Substitutions in an antibody Fv directed against YebF

The target was the YebF/Cmi domain of protein YebF from Yersinia pestis.

Target sequence: KVPACIGLNQSQVATQVKRDFLQNRIPRWEADKKQLGTDKPVVWINVVDIIGKDDIWQVPLIARGNKGDKTYQVVLDCKSGTMTYTGL

Starting Fv, numbered sequentially along each chain: VH: QVQLVQSGAEVKKPGASVKVSCKASGYTFTHYLMHWVRQAPGQGLEWMGYISPLLGLANYHQNFKDRVTMTRDTSISTAYMELSRLRSDDTAVYYCARRGILTRDDEDSYPWGQGTTVTVSS VL: DIVMSQSPSSLSASVGDRVTITCKSSQSLYSSLNQIEYLAWYQQKPGKSPKLLIYWNTYRASGVPDRFSGSGSGTDFTLTISSLQPEDFATYYCQQDLNGLTFGQGTKLEIK

Here is the predicted structure of the unmutated complex.
């Protein structure tokens, strides 16, 4: 489901996660859109807060909307091709 | 409420090792990275590295890479920093600090532990 | 490492004064990914751990009074305290988090 991501660096991982959130995730997540007050939140990923090894990555993500913020922990597993979001 | 409670002060001789603990409460331990920062007497802050409690992975600043080990025990929500081959200039207060995600509503913006004084003297 | 240089090293001021502290980085802290500056300011009182004041250059952390503000861009940044209060006497650190973390050497703000 996720594009091939083996061999990426922190910055490339951040780009992929941000793209996936905005294009594939938040459009489908009605409750989160309601909490944010928008379907187009501003997204921030601090590259220094990304850690990964052997193509498995932990990526914190902040979505900021009109009514509030929503934070996620994102685990990108490039071997299985999965990107898992956990709300914080 | 978020709390980071560190182990007590240590006095060590040069060449020894020290292991400082940092017990987290008030949040889900595996959701946030834990950083370690030290401060020598009368000096500024020096970043040492961080660990992911979720993955068990750590990244160390180059200056500490060959002497520091960061670990954690998720069953007791505790992070550890061990510094080996201690020198007198390792005398400092050592802090754990949770990095993570800042929101407009978050009252605990980047919580820090109370600090652990490590004194290295012969 | 990205080197962070603060000035002045110390400063004496009176309650009610407007105070500025500057911070210069050895390379730009701007990130096009997020379109923000990766610069933070911390306050530290004697015997206490640091407290975050400002993140991403201009965003106040929760609970930080409006008198604290951050400005600047690229490599040059300023923390301003618009009307100094008695509780503001402390040491202030800038910190970059674009690539690793590095802190400035600190600015001690003392009562005149």
């Amino acid at each position: 489901k996720v594009p091939a991501c083996i061999g990426l660096n922190q910055s490339q991982v951040a780009t992929q996660v941000k793209r996936d959130f905005l294009q594939n995730r938040i459009p489908r997540w009605e409750a989160d859109k309601k909490q944010l007050g928008t379907d187009k939140p501003v997204v921030w990923i601090n590259v220094v807060d990304i850690i990964g090894k052997d193509d498995i990555w932990q990526v914190p993500l902040i979505a900021r909307g009109n009514k509030g913020d929503k934070t996620y922990q994102v685990v990108l597993d490039c071997k299985s091709g999965t990107m898992t979001y956990t709300g914080l | 409420q978020v709390q980071l409670v560190q182990s007590g002060a240590e006095v060590k001789k040069p060449g020894a090792s020290v292991k400082v603990s940092c017990k987290a409460s008030g949040y889900t331990f595996t959701h946030y990275l834990m950083h370690w920062v030290r401060q020598a007497p009368g000096q500024g802050l020096e970043w040492m590295g961080y660990i992911s409690p979720l993955l068990g992975l750590a990244n160390y600043h180059q200056n500490f890479k060959d002497r520091v080990t960061m670990t954690r025990d998720t069953s007791i929500s505790t992070a550890y920093m061990e510094l080996s081959r201690l020198r007198s200039d390792d005398t400092a207060v050592y802090y754990c600090a949770r990095r993570g995600i800042l929101t407009r509503d978050d009252e605990d913006s980047y919580p820090w532990g109370q600090g652990t004084t490590v004194t290295v003297s012969s | 490492d990205i080197v962070m240089s603060q000035s002045p090293s110390s400063l004496s001021a009176s309650v009610g004064d407007r105070v500025t502290i500057t911070c210069k980085s050895s390379q730009s802290l701007y990130s096009s990914l997020n379109q923000i500056e990766y610069l933070a300011w911390y306050q530290q009182k004697p015997g206490k751990s640091p407290k975050l004041l400002i993140y991403w250059n201009t965003y106040r952390a929760s609970g930080v009074p409006d008198r604290f503000s951050g400005s600047g861009s690229g490599t040059d940044f300023t923390l301003t305290i618009s009307s100094l209060q008695p509780e503001d006497f402390a040491t202030y650190y800038c910190q970059q988090d674009l690539n690793g973390l590095t802190f400035g050497q600190g600015t001690k703000l003392e009562i005149k």

All structures, and all gains, losses and neutral effects described here, were estimated computationally rather than measured.

1. Heavy L33→N, light Y59→W and light G100→V together raised predicted binding greatly over the starting Fv, which served as the first reference. In CDR-H1, heavy L33 had rested against target D49, whereas asparagine hydrogen-bonded to target Q58, plausibly a better match for these polar surroundings. Light residue 59, in CDR-L2, shifted its packing from target W44 to R64, while light residue 100, in CDR-L3, still only grazed target V48. Elsewhere, the heavy H31 backbone gained a hydrogen bond to target Q73, and light W56 lost its bond to target N46. No substitution could be credited individually, and all three entered the new reference.

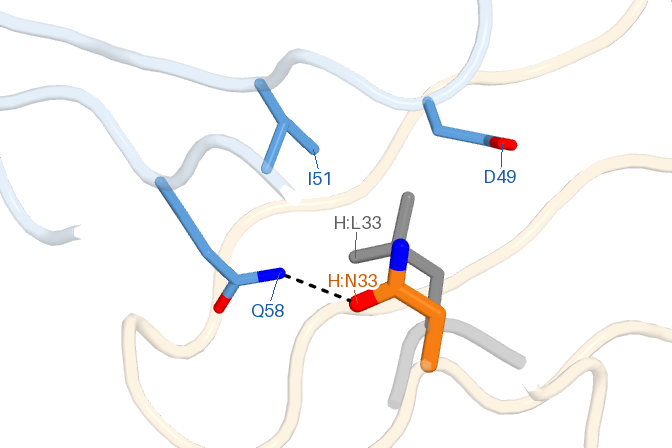
Heavy L33→N beside target D49, I51 and Q58, with the old side chain in gray, the new one in orange and target residues in blue. Dashes in these pictures mark polar contacts in a single prediction; the text follows the consensus of the predictions, so the two can differ.

2. Heavy I101→L and heavy T103→K, both in CDR-H3, slightly improved predicted affinity for the target. Leucine kept the contacts that isoleucine had made with target P60, I62 and T71, and also reached L61. Lysine retained the packing against target D69, extended it to T71 and hydrogen-bonded to the backbone of target L88. Either fuller coverage of this largely hydrophobic patch or the longer reach of lysine may have helped. Both substitutions were carried forward.

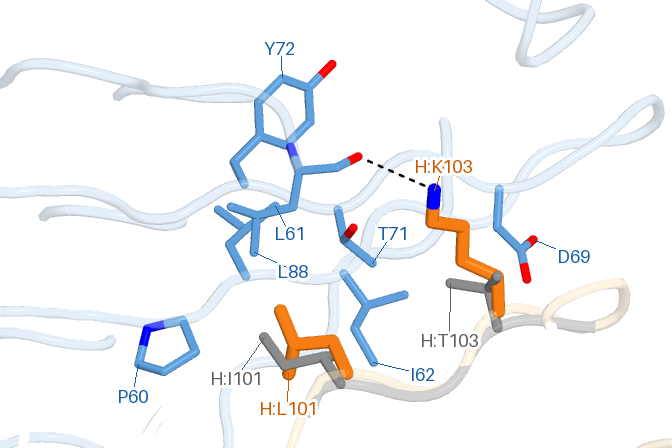
Heavy I101→L and T103→K with target P60, L61, I62, D69, T71 and L88.

3. The design bearing light I36→V was predicted to underperform the reference. Both side chains lay against target W44 from CDR-L1, but valine is one carbon smaller and may have covered the indole ring less well. More distant contacts also shifted: heavy N33 and Y50 gained hydrogen bonds to the target backbone, while heavy K103 lost its bond to target L88 and heavy R104 its packing against target D69. Isoleucine was retained.

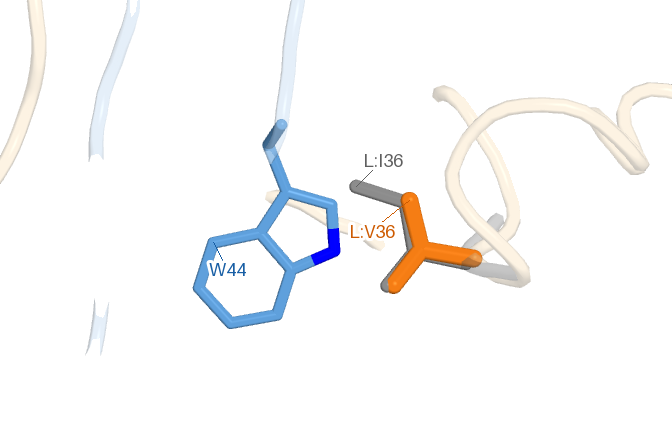
Light I36→V next to target W44.

4. For light L101→I, the computed consequence for complex formation was a slight gain. The residue's own contacts did not explain this, since the CDR-L3 leucine had only brushed target V48 and isoleucine made no consistent contact. The effect may have been indirect, as heavy Y50 gained a hydrogen bond to the backbone of target I50 and heavy R99 came to pack against target D49. This design became the reference.

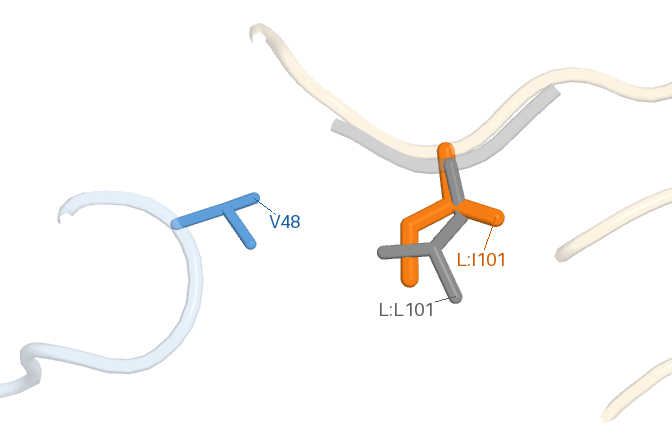
Light L101→I and target V48.

5. Heavy S52→P appeared to compromise modelled binding severely. In CDR-H2, serine had hydrogen-bonded to target Q58; with proline, the complex could not be modelled reliably, leaving no new contacts to examine. Proline lacks both the hydroxyl and the backbone amide hydrogen, and it restricts backbone geometry, so the lost bond, a distorted loop or both may have been responsible. Serine was kept.

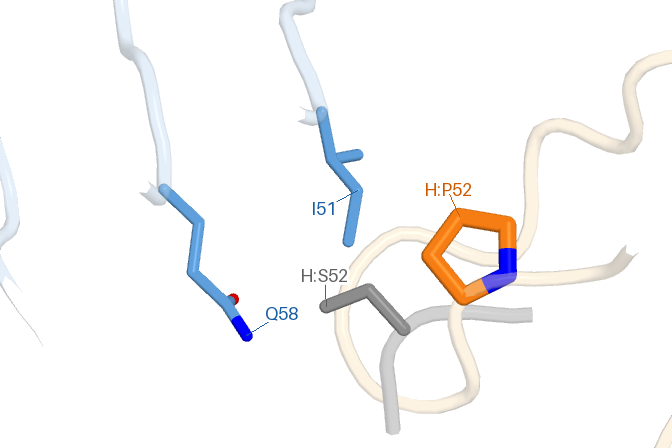
Heavy S52→P with target I51 and Q58.

6. Here heavy L102→E, light Y38→Q and light D97→T kept predicted binding about steady. Heavy residue 102 remained at the margin of the interface. Light residue 38 exchanged packing against target N46 for a hydrogen bond to it, while light residue 97 lost its backbone hydrogen bond to the same asparagine. These changes may have offset one another, or each may have mattered little. None was adopted.

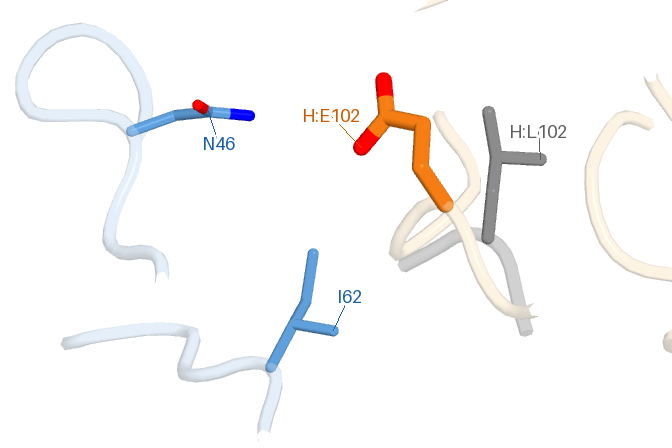
Heavy L102→E with target N46 and I62.

7. Light W56→L left predicted affinity essentially as it was. Leucine in CDR-L2 packed against target W44, as tryptophan had, which suggested that this contact did not require an aromatic ring. Heavy Y32 lost its contact with target L88, and heavy Y50 its hydrogen bond to the target I50 backbone, without evident net cost. The reference was unchanged.

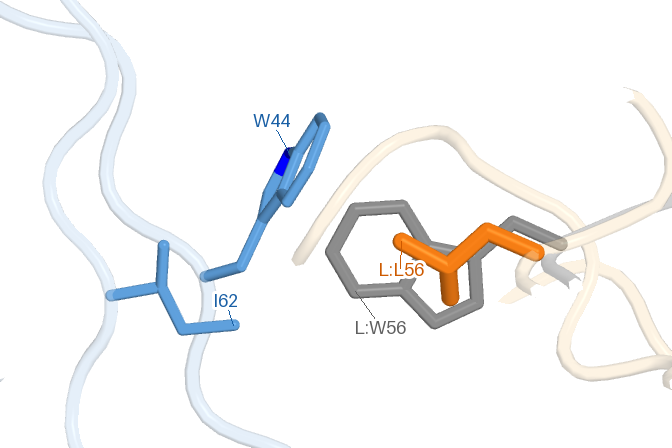
Light W56→L beside target W44 and I62.

8. The design combining heavy L102→V and heavy K103→H roughly matched the reference in predicted binding. Valine, like leucine, scarcely reached the target. Histidine preserved the packing against target D69 and T71 but not the hydrogen bond to the L88 backbone. New contacts, including heavy L101 against target L88, may have compensated, although heavy D105 bonded to the backbone of target D69 at the price of bringing like charges together. Neither substitution was carried forward.

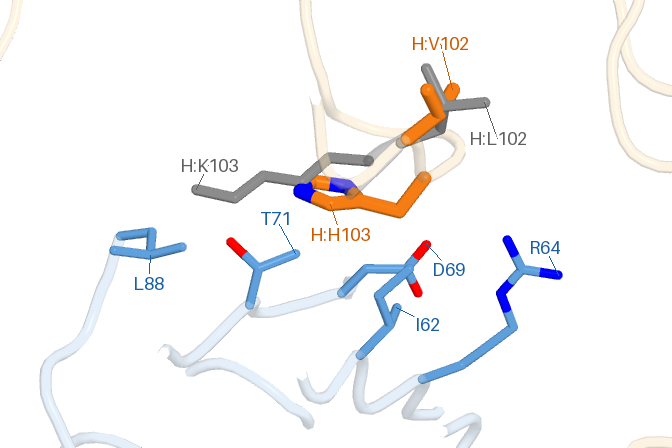
Heavy K103→H and L102→V with target I62, R64, D69, T71 and L88.

9. With heavy R99→N, the predicted effect on complex formation was a large loss. The CDR-H3 arginine had packed against target D49 and formed a salt bridge with it, and the asparagine variant yielded no dependable binding orientation. A short, neutral side chain can supply neither the charge nor the reach of arginine, so this pairing probably helped to anchor that reference. Arginine stayed.

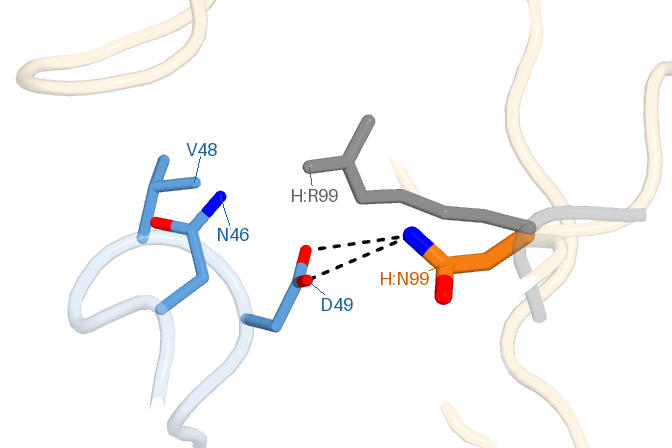
Heavy R99→N with target N46, V48 and D49.

10. Light N34→Y appeared to weaken computed binding. The CDR-L1 asparagine had packed against target W44 and made hydrogen bonds involving the backbone to target W44 and I45. Tyrosine kept these and added packing against target V43 and I45, but light L33 lost its backbone hydrogen bond to target K18, and heavy Y32 its contact with target L88. The bulky ring may have disturbed the arrangement around target K18 more than its extra packing repaid. The substitution was discarded.

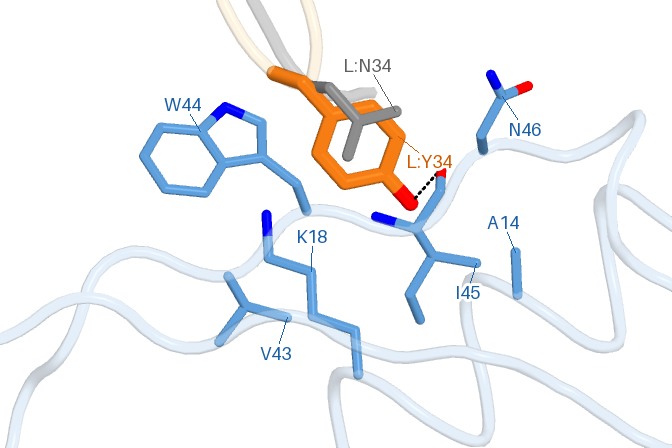
Light N34→Y among target K18, V43, W44 and I45.

11. At the same position, light N34→D raised predicted binding slightly. Aspartate, nearly the same size as asparagine, preserved the existing contacts, packed against target I45 and formed a salt bridge with target K18. Light I101 also settled against target V48. Taken with the tyrosine result, this suggested that the site rewarded a compact, complementary charge more than added bulk. Aspartate entered the reference.

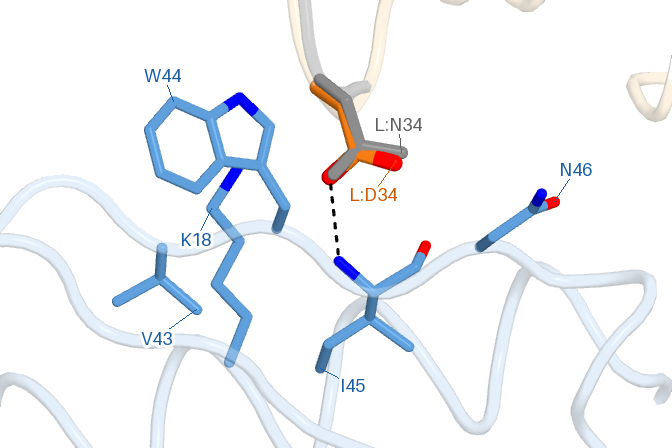
Light N34→D among target K18, V43, W44 and I45.

12. Heavy H31→N, together with the reversion light V100→G, left expected affinity about the same. In CDR-H1, asparagine kept the backbone hydrogen bond to target Q73 and the packing against L88, but not the contact with T86. Light residue 100 remained peripheral to target V48, hinting that valine had contributed little in the first design, though it was never tested alone. Heavy R104 gained contacts with target G68, while light D34 lost some with target W44 and I45. The reference was retained.

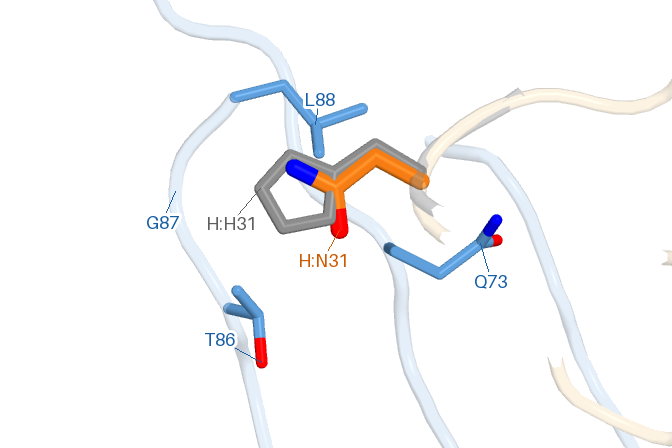
Heavy H31→N with target Q73, T86, G87 and L88.

13. The set heavy H31→N, heavy L102→P and light Y38→K stood about level with the reference in the predictions. Heavy N31 again lacked the contact with target T86. Heavy P102 made a backbone hydrogen bond to target R64, which light Y55 also engaged, whereas light K38 largely gave up the tyrosine's packing against target N46. Heavy L55, R99 and L101 also lost some packing, so gains and losses may have balanced. The set was not adopted.

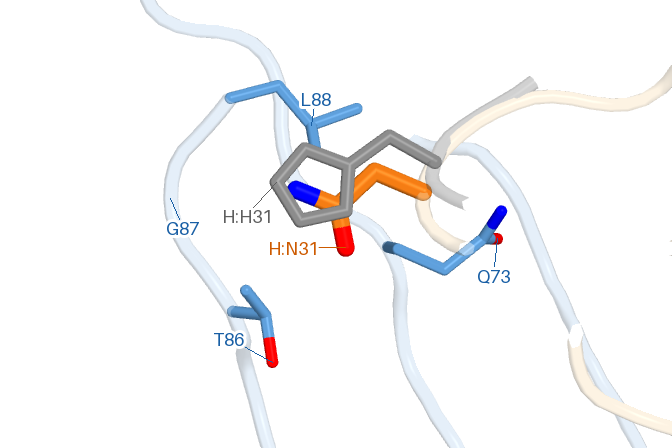
Heavy H31→N in this design, beside target Q73, T86, G87 and L88.

14. Light W56→I brought a slight predicted gain in complex formation. Tryptophan had packed against target W44 and I62; isoleucine kept only the former, and light D97 lost a hydrogen bond to target N46. The contacts therefore did not account for the improvement. The β-branched shape may have suited the site, but leucine had been neutral in a reference lacking light D34, so the two were not strictly comparable. Isoleucine was carried forward.

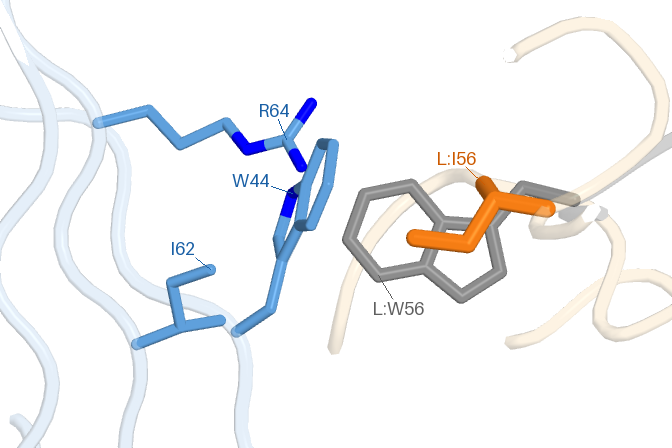
Light W56→I with target W44, I62 and R64.

15. Heavy A58→V appeared to impair modelled binding greatly. Both residues merely grazed target I51 from CDR-H2, offering no direct explanation. Despite some new contacts elsewhere, CDR-H3 lost the packing of heavy L101 against target L61, the backbone hydrogen bond from heavy L102 to target R64, and the packing of heavy K103 against target D69. The larger side chain may have altered CDR-H2 and with it the seating of the Fv. Alanine was retained.

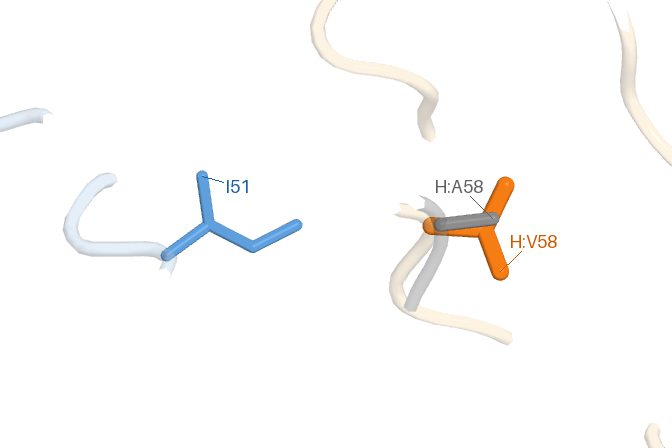
Heavy A58→V near target I51.

The best design overall was design 14, which had a confidently modelled interface and was predicted to bind far better than the starting Fv. It carried heavy L33→N, I101→L and T103→K, together with light N34→D, W56→I, Y59→W, G100→V and L101→I.

Final sequences: VH: QVQLVQSGAEVKKPGASVKVSCKASGYTFTHYNMHWVRQAPGQGLEWMGYISPLLGLANYHQNFKDRVTMTRDTSISTAYMELSRLRSDDTAVYYCARRGLLKRDDEDSYPWGQGTTVTVSS VL: DIVMSQSPSSLSASVGDRVTITCKSSQSLYSSLDQIEYLAWYQQKPGKSPKLLIYINTWRASGVPDRFSGSGSGTDFTLTISSLQPEDFATYYCQQDLNVITFGQGTKLEIK

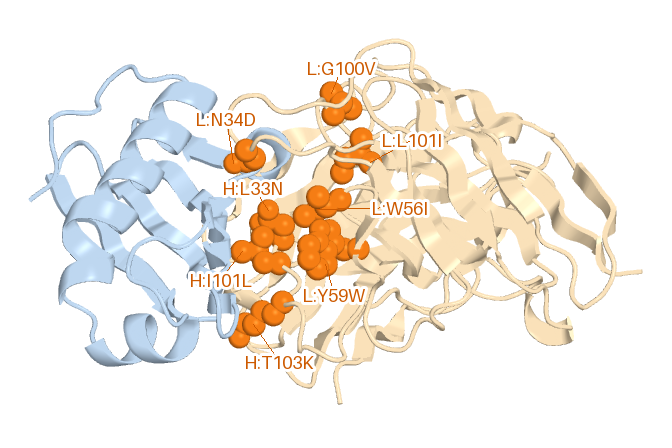
The whole final complex, with the target in pale blue, the binder in pale orange and side chains that differ from the start as orange spheres.

The predictions favored a binder that met the target's exposed hydrophobic patches with nonpolar side chains: heavy L101 against target P60, L61 and I62, heavy Y50 and L57 against target I51, and light I36 and I56 against target W44. Around these, they favored small hydrogen-bonding residues at heavy 33 and 52 for target Q58, a compact acid at light 34 for target K18, and long basic residues at heavy 103 and 104 near target D69. Some of these preferences rested only on contacts or on grouped substitutions. Arginine was strongly preferred to asparagine at heavy 99, although its salt bridge with target D49 was not among the contacts in the final model.

Heavy 31 and 102 and light 38, 97 and 100 tolerated change in the combinations tried. The predictions weighed most heavily against proline at heavy 52, loss of the heavy 99 arginine and valine at heavy 58, and also disfavored shortening light 36 to valine or enlarging light 34 to tyrosine.